The target was the uncharacterized 8.1 kDa protein in the rIIA-Gp60 intergenic region of Enterobacteria phage T4.

Target sequence: MKSYKVNLELFDKAVHREYRIIQRFFDMGEAEEFKTRFKDIRDKIQSDTATKDELLEVAEVIKRNMN

Starting nanobody, numbered sequentially: QVQLVESGGGLVQPGGSLRLSCAASGFSFEEDIGILMGWFRQAPGQGLEAVAAISVATGIAYYADSVKGRFTISRDNSKNTLYLQMNSLRAEDTAVYYCAAFTGGGYDSEYGFDYWGQGTLVTVSS

The two are predicted to dock like this:
């Protein structure tokens, strides 16, 4: 399966919206874990080392936050 | 015509366990991406509180601090069903529990969750 370039501007916006939702509904600890995880995924995207599962996580966060 | 139908509520003693189910229709856990399913609760005279959420596709879960270690959210994609296993129940867990879906379809994105069930009552009382 071909790896597609992720639009990082769209990624950053979607992750920020999801972060706010997690923080609002759950707690700061869950929100910070989410933020750290997606910061790590962002680094992997820029180095072309993200796994298919990590790219799926990105795709679904973008889909539900950037309609 | 999305529908979410909760079941499994009831009366239980403190320290007991219950398992809630939410049968979903109108979308597919197996075929759709971007769906975050959640459990919310509302105690009598109080506001709505998030309990837990799970990504249907990946199984990544989030929990409110008040339920961590006691409640487990899960789903069975082949049955299109969301679950909440509630252990070590306390009186303060008494509430109507709602199943909800975050799909990203609504313009009111600050709430996030677009579809809601009718609720199932959990009463924790000695």
């Amino acid at each position: 399966m071909k790896s597609y370039k992720v639009n990082l501007e769209l990624f950053d916006k979607a992750v920020h919206r999801e972060y706010r939702i997690i923080q609002r509904f759950f707690d700061m600890g869950e929100a910070e874990e989410f933020k750290t995880r997606f910061k790590d995924i962002r680094d992997k995207i820029q180095s072309d080392t993200a796994t298919k599962d990590e790219l799926l996580e990105v795709a679904e966060v973008i889909k539900r936050n950037m309609n | 015509q999305v529908q979410l139908v909760e079941s499994g509520g009831g009366l239980v003693q403190p320290g007991g366990s219950l398992r809630l189910s939410c049968a979903a229709s109108g979308f597919s856990f197996e075929e759709d991406i971007g769906i975050l399913m959640g459990w919310f609760r509302q105690a009598p005279g109080q506001g709505l509180e998030a309990v837990a959420a799970i990504s249907v596709a990946t199984g990544i879960a989030y929990y409110a601090d008040s339920v961590k270690g006691r409640f487990t959210i899960s789903r069975d994609n082949s049955k299109n069903t969301l679950y909440l296993q509630m252990n070590s129940l306390r009186a303060e867990d008494t509430a109507v529990y709602y199943c909800a879906a975050f799909t990203g379809g609504g313009y009111d994105s600050e709430y996030g969750f677009d579809y809601w069930g009718q609720g199932t009552l959990v009463t924790v009382s000695s």

Every structure and outcome here was predicted by computation, and none was measured.

## Trial 1

Glutamine in place of Leu36, isoleucine in place of Ala53, lysine in place of Ile60 and tyrosine in place of Glu110 together ranked far lower than the starting nanobody. The original residues had contacted target Arg64, Phe26, Glu57 and Arg24, respectively. The mutant could not be placed reliably on the target, and no single mutation could be blamed.

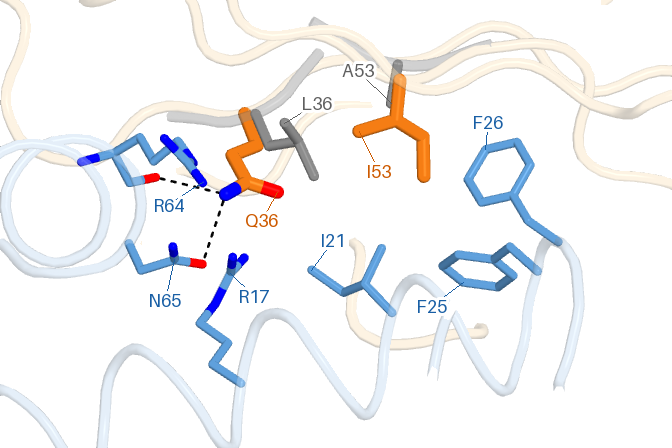
Binder Gln36 and Ile53 near target Phe25, Phe26 and Arg64, with the parent superimposed (old side chains gray, new ones orange, target residues blue). The close-ups each come from a single predicted structure, whose polar contacts are dashed; the text counts only contacts that most of the models share.

## Trial 2

With glutamate in place of Ile33, tyrosine in place of Phe102, serine in place of Glu110 and threonine in place of Tyr111, the ranking hardly moved. Binder Glu33 formed a salt bridge with target Lys63 but lay near the like-charged target Glu60, while binder Tyr102 hydrogen-bonded to target Arg17. Target Arg24 lost its bonds to binder position 110 and gained one to Thr111. Gains and losses may have cancelled.

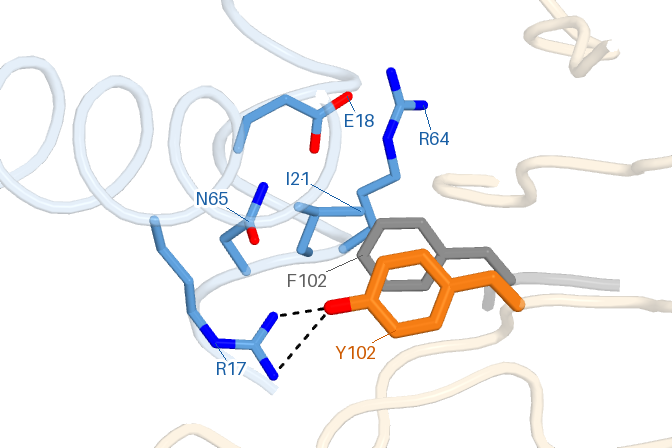
Tyrosine in place of Phe102, with target Arg17, Ile21 and Arg64.

## Trial 3

Asparagine in place of Ser109 ranked slightly higher, and this variant became the parent sequence. The serine, in CDR3, had only grazed target Arg17, and asparagine found no lasting partner. Binder Gly104 also lost its backbone hydrogen bond to target Asn67, so the contacts did not explain the small gain.

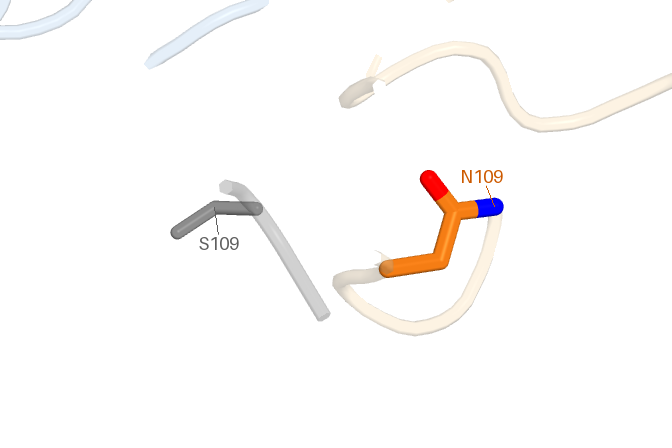
Asparagine in place of Ser109, with the parent superimposed and no target residue close enough to draw.

## Trial 4

Tyrosine in place of Gly34 was predicted to weaken binding greatly. This CDR1 glycine had hydrogen-bonded through its backbone to target Glu60, and the mutant gave no dependable binding geometry. A backbone lying so close to the target probably left little room for an aromatic ring.

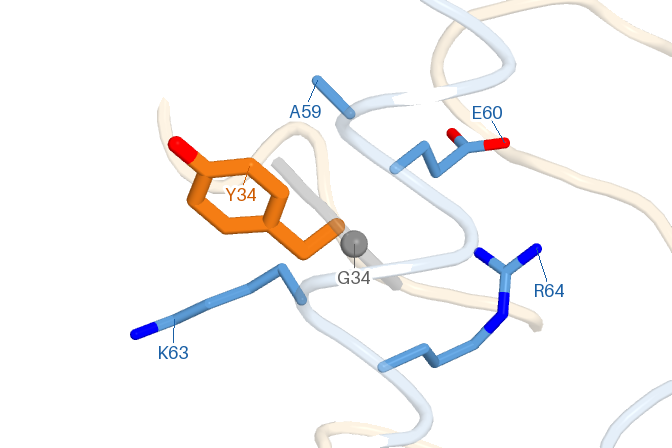
Tyrosine in place of Gly34, with target Glu60, Lys63 and Arg64.

## Trial 5

A variant with tyrosine in place of Gly34, lysine in place of Ser55, asparagine in place of Ala57 and histidine in place of Ile60 ranked far worse. The replaced residues had faced target Leu56, Glu57 and Glu60, and the new complex was uncertain. Because the tyrosine alone had caused a large drop, little could be learned about the three CDR2 mutations.

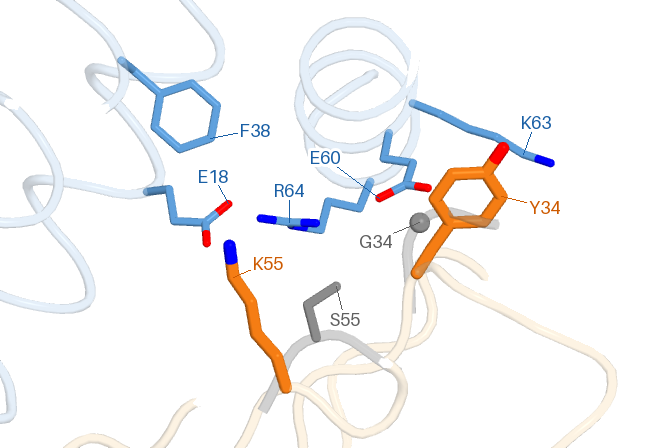
Binder mutations to Tyr34 and Lys55, with target Glu60, Lys63 and Arg64.

## Trial 6

Methionine in place of Ala53 underperformed heavily in silico. The CDR2 alanine had rested against target Phe26, whereas the mutant had no well-defined placement. Although methionine is also hydrophobic, it may have been too large for this space, as isoleucine may have been in trial 1.

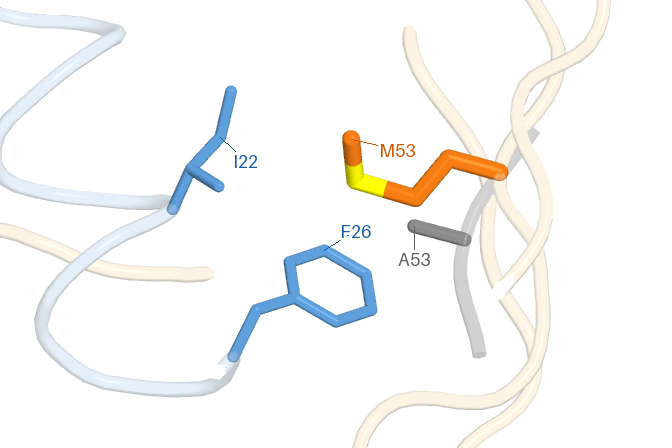
Methionine in place of Ala53, with target Ile22 and Phe26.

## Trial 7

Histidine in place of Ala57 left predicted binding about the same and was not kept. Alanine had skimmed target Leu56 and Glu60, while histidine packed against that glutamate and hydrogen-bonded to it. Hydrogen bonds also appeared to target Arg17 and Arg37, perhaps offset by lost packing on target Glu30 and a lost salt bridge to target Asp27.

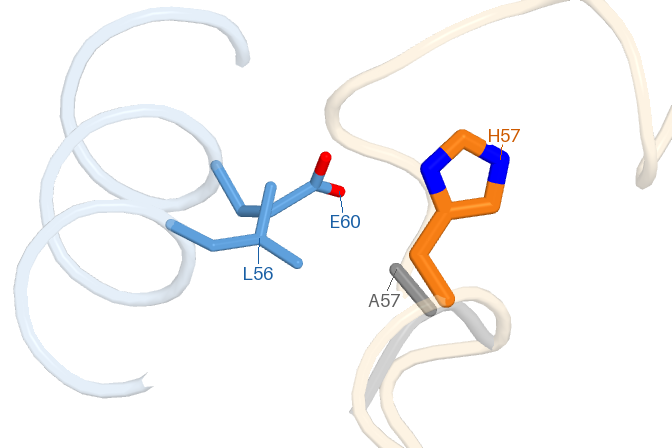
Histidine in place of Ala57, with target Leu56 and Glu60.

## Trial 8

With tryptophan in place of Glu110, the nanobody was predicted to bind worse. The CDR3 glutamate had held target Arg24 through a salt bridge and a backbone hydrogen bond, and the mutant's contacts could not be assigned with confidence. Bulk may have mattered as well as charge, since serine had been tolerated here among the mutations of trial 2.

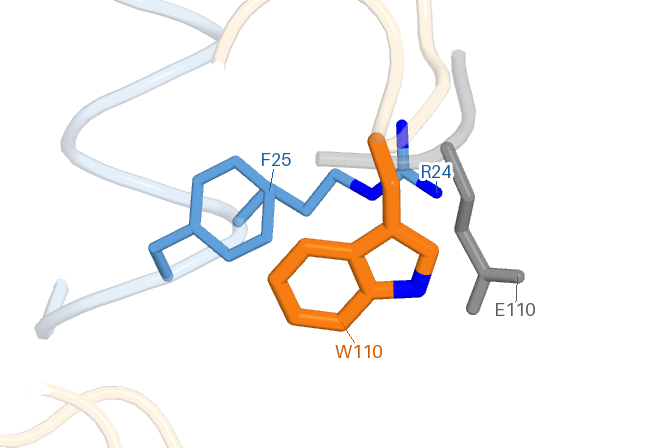
Tryptophan in place of Glu110, with target Arg24 and Phe25.

## Trial 9

Glutamate in place of Ile33, on its own, ranked far lower. The CDR1 isoleucine had lain against target Lys63 and bonded to it through the backbone, but the mutant yielded no convincing complex. The same mutation had been accommodated in trial 2, so its effect apparently depended on the rest of the sequence.

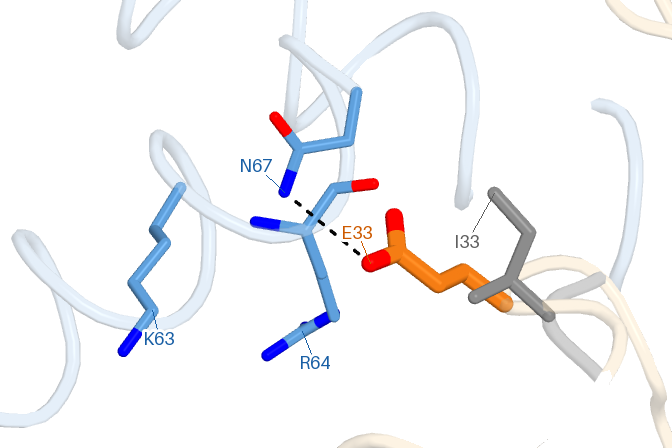
Glutamate in place of Ile33, with the parent superimposed, near target Lys63, Arg64 and Asn67.

## Trial 10

Aspartate in place of Ile35 was predicted to weaken binding sharply. The isoleucine had made only marginal contact with target Glu60 and Arg64, too little to explain why the mutant lacked a reliable placement. A charge here may have disturbed CDR1 or repelled the target glutamate.

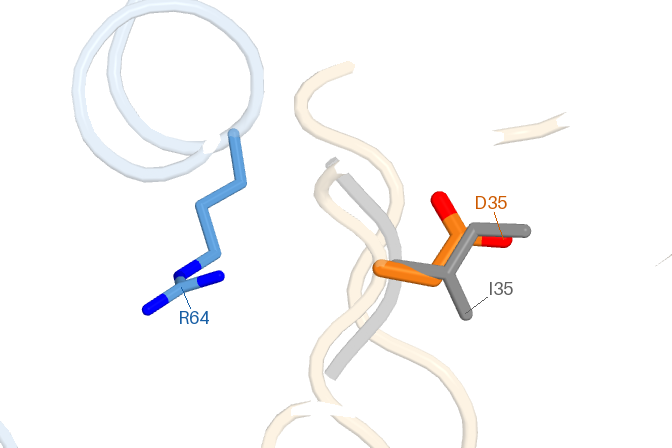
Aspartate in place of Ile35, with target Arg64.

## Trial 11

Arginine in place of Phe102 outperformed the parent sequence in silico and was carried forward. The CDR3 phenylalanine had packed against target Ile21 and Arg64. Arginine kept the latter contact and added a salt bridge to target Glu18, along with hydrogen bonds to target Asn65 and the Arg64 backbone. These polar links presumably outweighed its closeness to the positive charges of target Arg17 and Arg64.

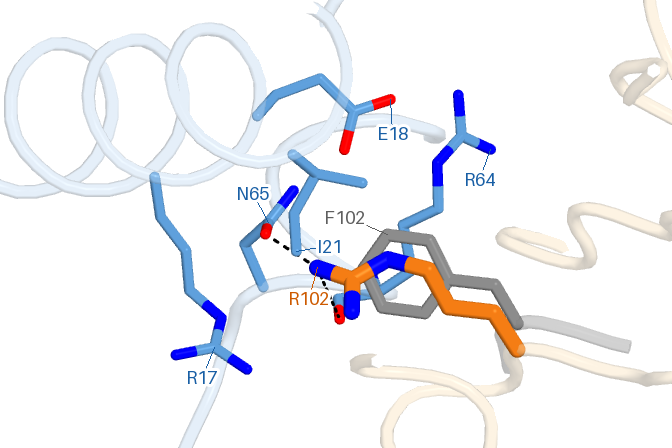
Arginine in place of Phe102, with target Glu18, Arg64 and Asn65.

## Trial 12

Glutamate in place of Tyr111 ranked worse than the new parent sequence. The CDR3 tyrosine had leaned on target Phe25, whereas glutamate packed against target Arg24 and formed a salt bridge with it. Among other shifts, binder Lys68 lost its salt bridge to target Glu30. The new ion pair seemingly did not repay these losses.

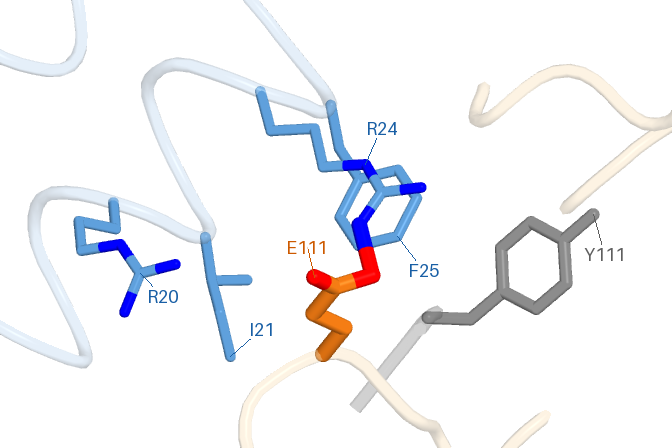
Glutamate in place of Tyr111, with target Arg24 and Phe25.

## Trial 13

The nanobody with arginine in place of Tyr111 was also predicted to bind worse. Arginine merely brushed target Arg24 and Phe25, and CDR2 lost packing against target Leu56 and Glu57. That both charges fared poorly suggested a preference for an aromatic ring beside target Phe25.

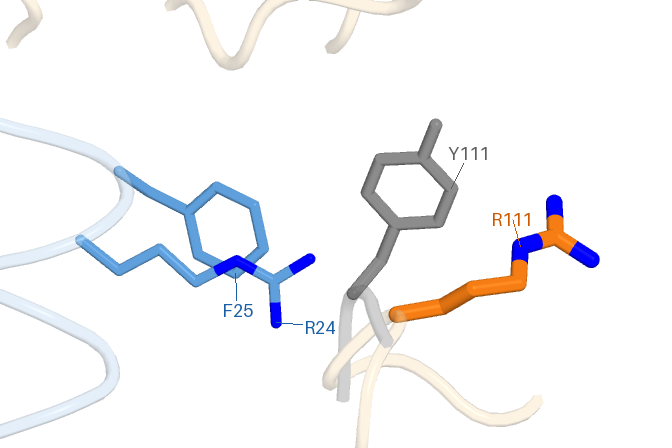
Arginine in place of Tyr111, with target Arg24 and Phe25.

## Trial 14

Leucine in place of Thr58, asparagine in place of Ile60, glycine in place of Tyr107 and glutamate in place of Tyr111 jointly underperformed in silico. Leucine packed against target Leu56 and Glu57, asparagine hydrogen-bonded to the latter, and binder position 107 remained without a steady partner. Binder Glu111 exchanged target Phe25 for salt bridges with target Arg20 and Arg24. Given trial 12, it was a plausible cause of the decline.

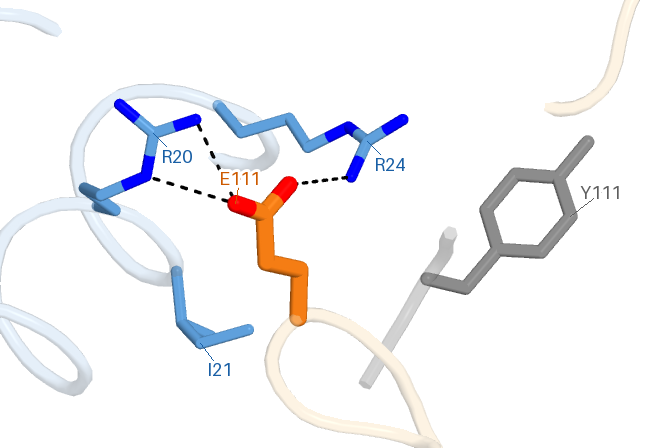
Glutamate in place of Tyr111, with the parent superimposed, near target Arg20, Ile21 and Arg24.

## Trial 15

Asparagine in place of Arg102 ranked lower. It scarcely reached target Ile21 and Arg64, and the arginine's links to target Glu18, Asn65 and the Arg64 backbone disappeared. Binder Tyr111 also left target Phe25. Polarity alone thus seemed insufficient without arginine's length or charge.

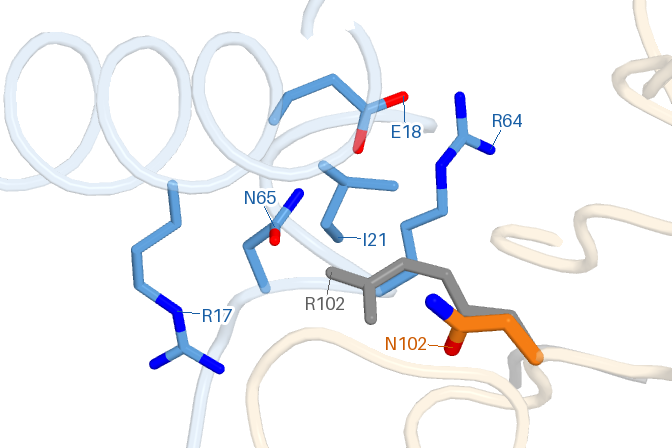
Asparagine in place of Arg102, with target Glu18, Ile21, Arg64 and Asn65.

## Trial 16

Serine in place of Gly34 was predicted to weaken binding. It packed against target Lys63 and Arg64, and its backbone hydrogen bond moved from target Glu60 to Arg64. Meanwhile, binder Ile33 and Ala57 lost their packing on target Lys63 and Glu60, respectively. Even a small side chain appeared to unsettle the fit, though less than tyrosine had.

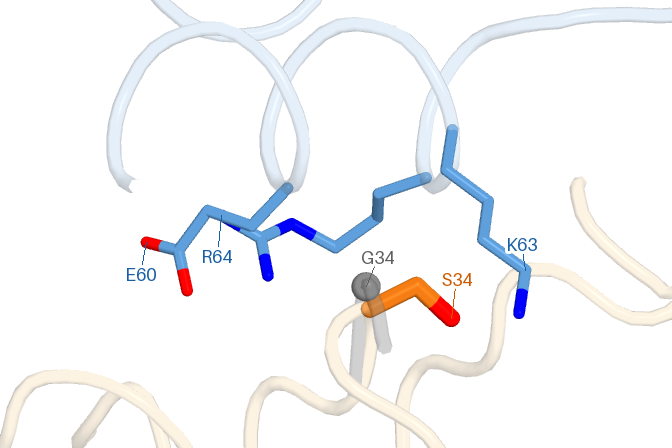
Serine in place of Gly34, with target Glu60, Lys63 and Arg64.

## Trial 17

Threonine in place of Ser55, arginine in place of Ala57, leucine in place of Thr58 and asparagine in place of Ile60 together ranked higher, and all four entered the parent sequence. Threonine lightly touched target Arg64, and arginine kept the packing against target Glu60. Leucine extended the contact with target Leu56 to Asp53 and Glu57, while asparagine replaced packing on target Glu57 with a hydrogen bond. In CDR1, Ile33 and Gly34 gained backbone hydrogen bonds to target Lys63 and Arg64, respectively.

A positive charge and a hydrogen-bond donor plausibly suited this acidic stretch of helix, but no mutation was isolated. The leucine and asparagine had also appeared, with different companions, in the lower-ranked variant of trial 14.

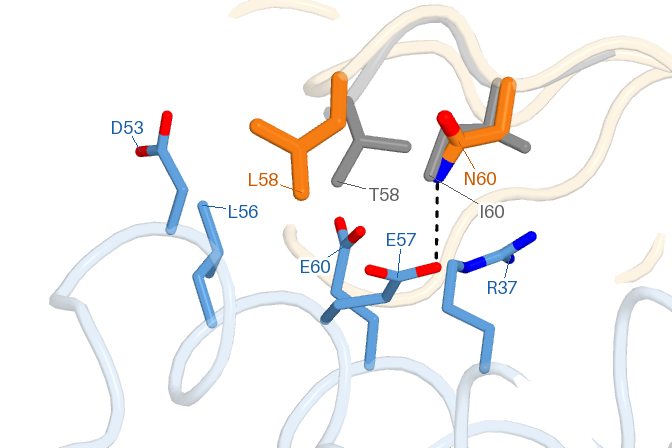
Binder mutations to Leu58 and Asn60, with target Asp53, Leu56 and Glu57.

## Trial 18

Combining tyrosine in place of Ile33, glycine in place of Arg57, aspartate in place of Arg102 and asparagine in place of Asp108 gave a nanobody predicted to bind far worse. Between them, the first three positions had engaged target Glu60, Lys63, Arg64 and Asn65, while the fourth had no consistent partner. No trustworthy complex emerged. Charge reversal at binder position 102 may have contributed, but the effects could not be separated.

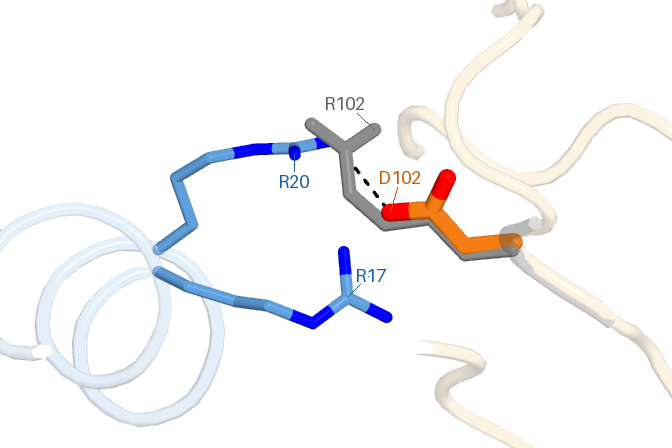
Aspartate in place of Arg102, with the parent superimposed, near target Arg17 and Arg20.

## Trial 19

Glycine in place of Tyr107 ranked about level with the parent sequence and was not adopted. The tyrosine had lacked a stable contact, whereas the glycine backbone hydrogen-bonded to target Asn67. Neighbouring CDR3 residues added bonds to target Asn65 and Asn67, but binder Leu36 lost its packing on target Arg64. That loss, or greater loop flexibility, may have offset the new bonds.

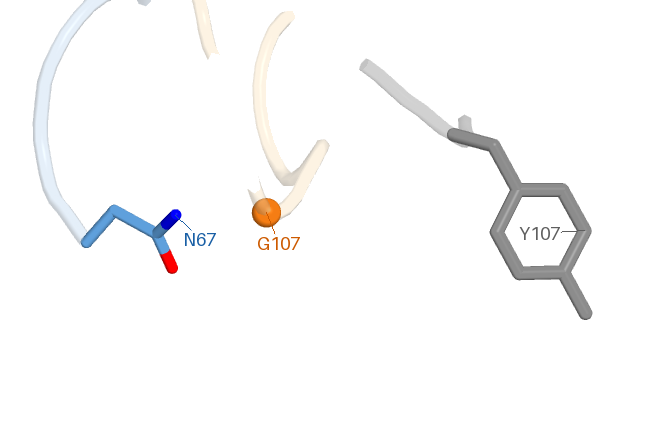
Glycine in place of Tyr107, with the parent superimposed, near target Asn67.

## Final design and predicted preferences

The best design came from trial 17 and ranked far higher than the start, with a moderately confident predicted interface. It carried Thr55, Arg57, Leu58, Asn60, Arg102 and Asn109.

Final sequence: QVQLVESGGGLVQPGGSLRLSCAASGFSFEEDIGILMGWFRQAPGQGLEAVAAITVRLGNAYYADSVKGRFTISRDNSKNTLYLQMNSLRAEDTAVYYCAARTGGGYDNEYGFDYWGQGTLVTVSS

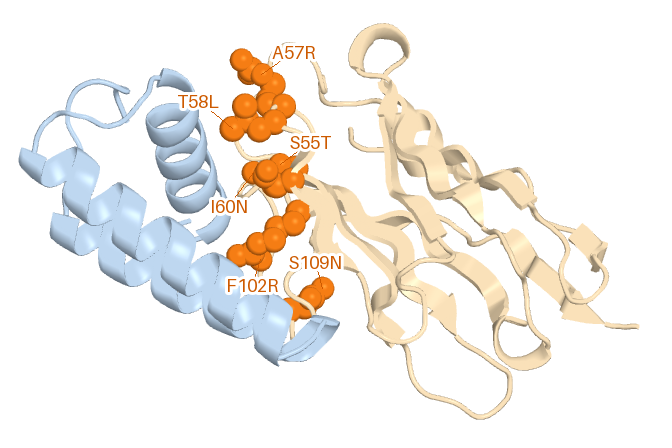
The final complex, with the target pale blue, the binder pale orange and side chains differing from the start as orange spheres.

The predictions favored a nonpolar surface over target Phe25 and Phe26, supplied by binder Phe40, Ala50, Ala53, Tyr62, Tyr111 and Phe113. Of these, only positions 53 and 111 were varied, and they preferred a small side chain and an aromatic one, respectively. Along target Asp53, Leu56, Glu57 and Glu60, the favored CDR2 combined positive Arg57, hydrophobic Leu58 and hydrogen-bonding Asn60, supported only as a set with Thr55. Near target Lys63, Arg64 and Asn65, the preferred binder had isoleucine at 33, glycine at 34 and a long, hydrogen-bonding arginine at 102.

The predictions disfavored a side chain at binder position 34, added bulk at 53, asparagine at 102, tryptophan at 110, either charge at 111, and lone acidic mutations at 33 or 35. New salt bridges and hydrogen bonds often brought no predicted benefit when existing packing was lost.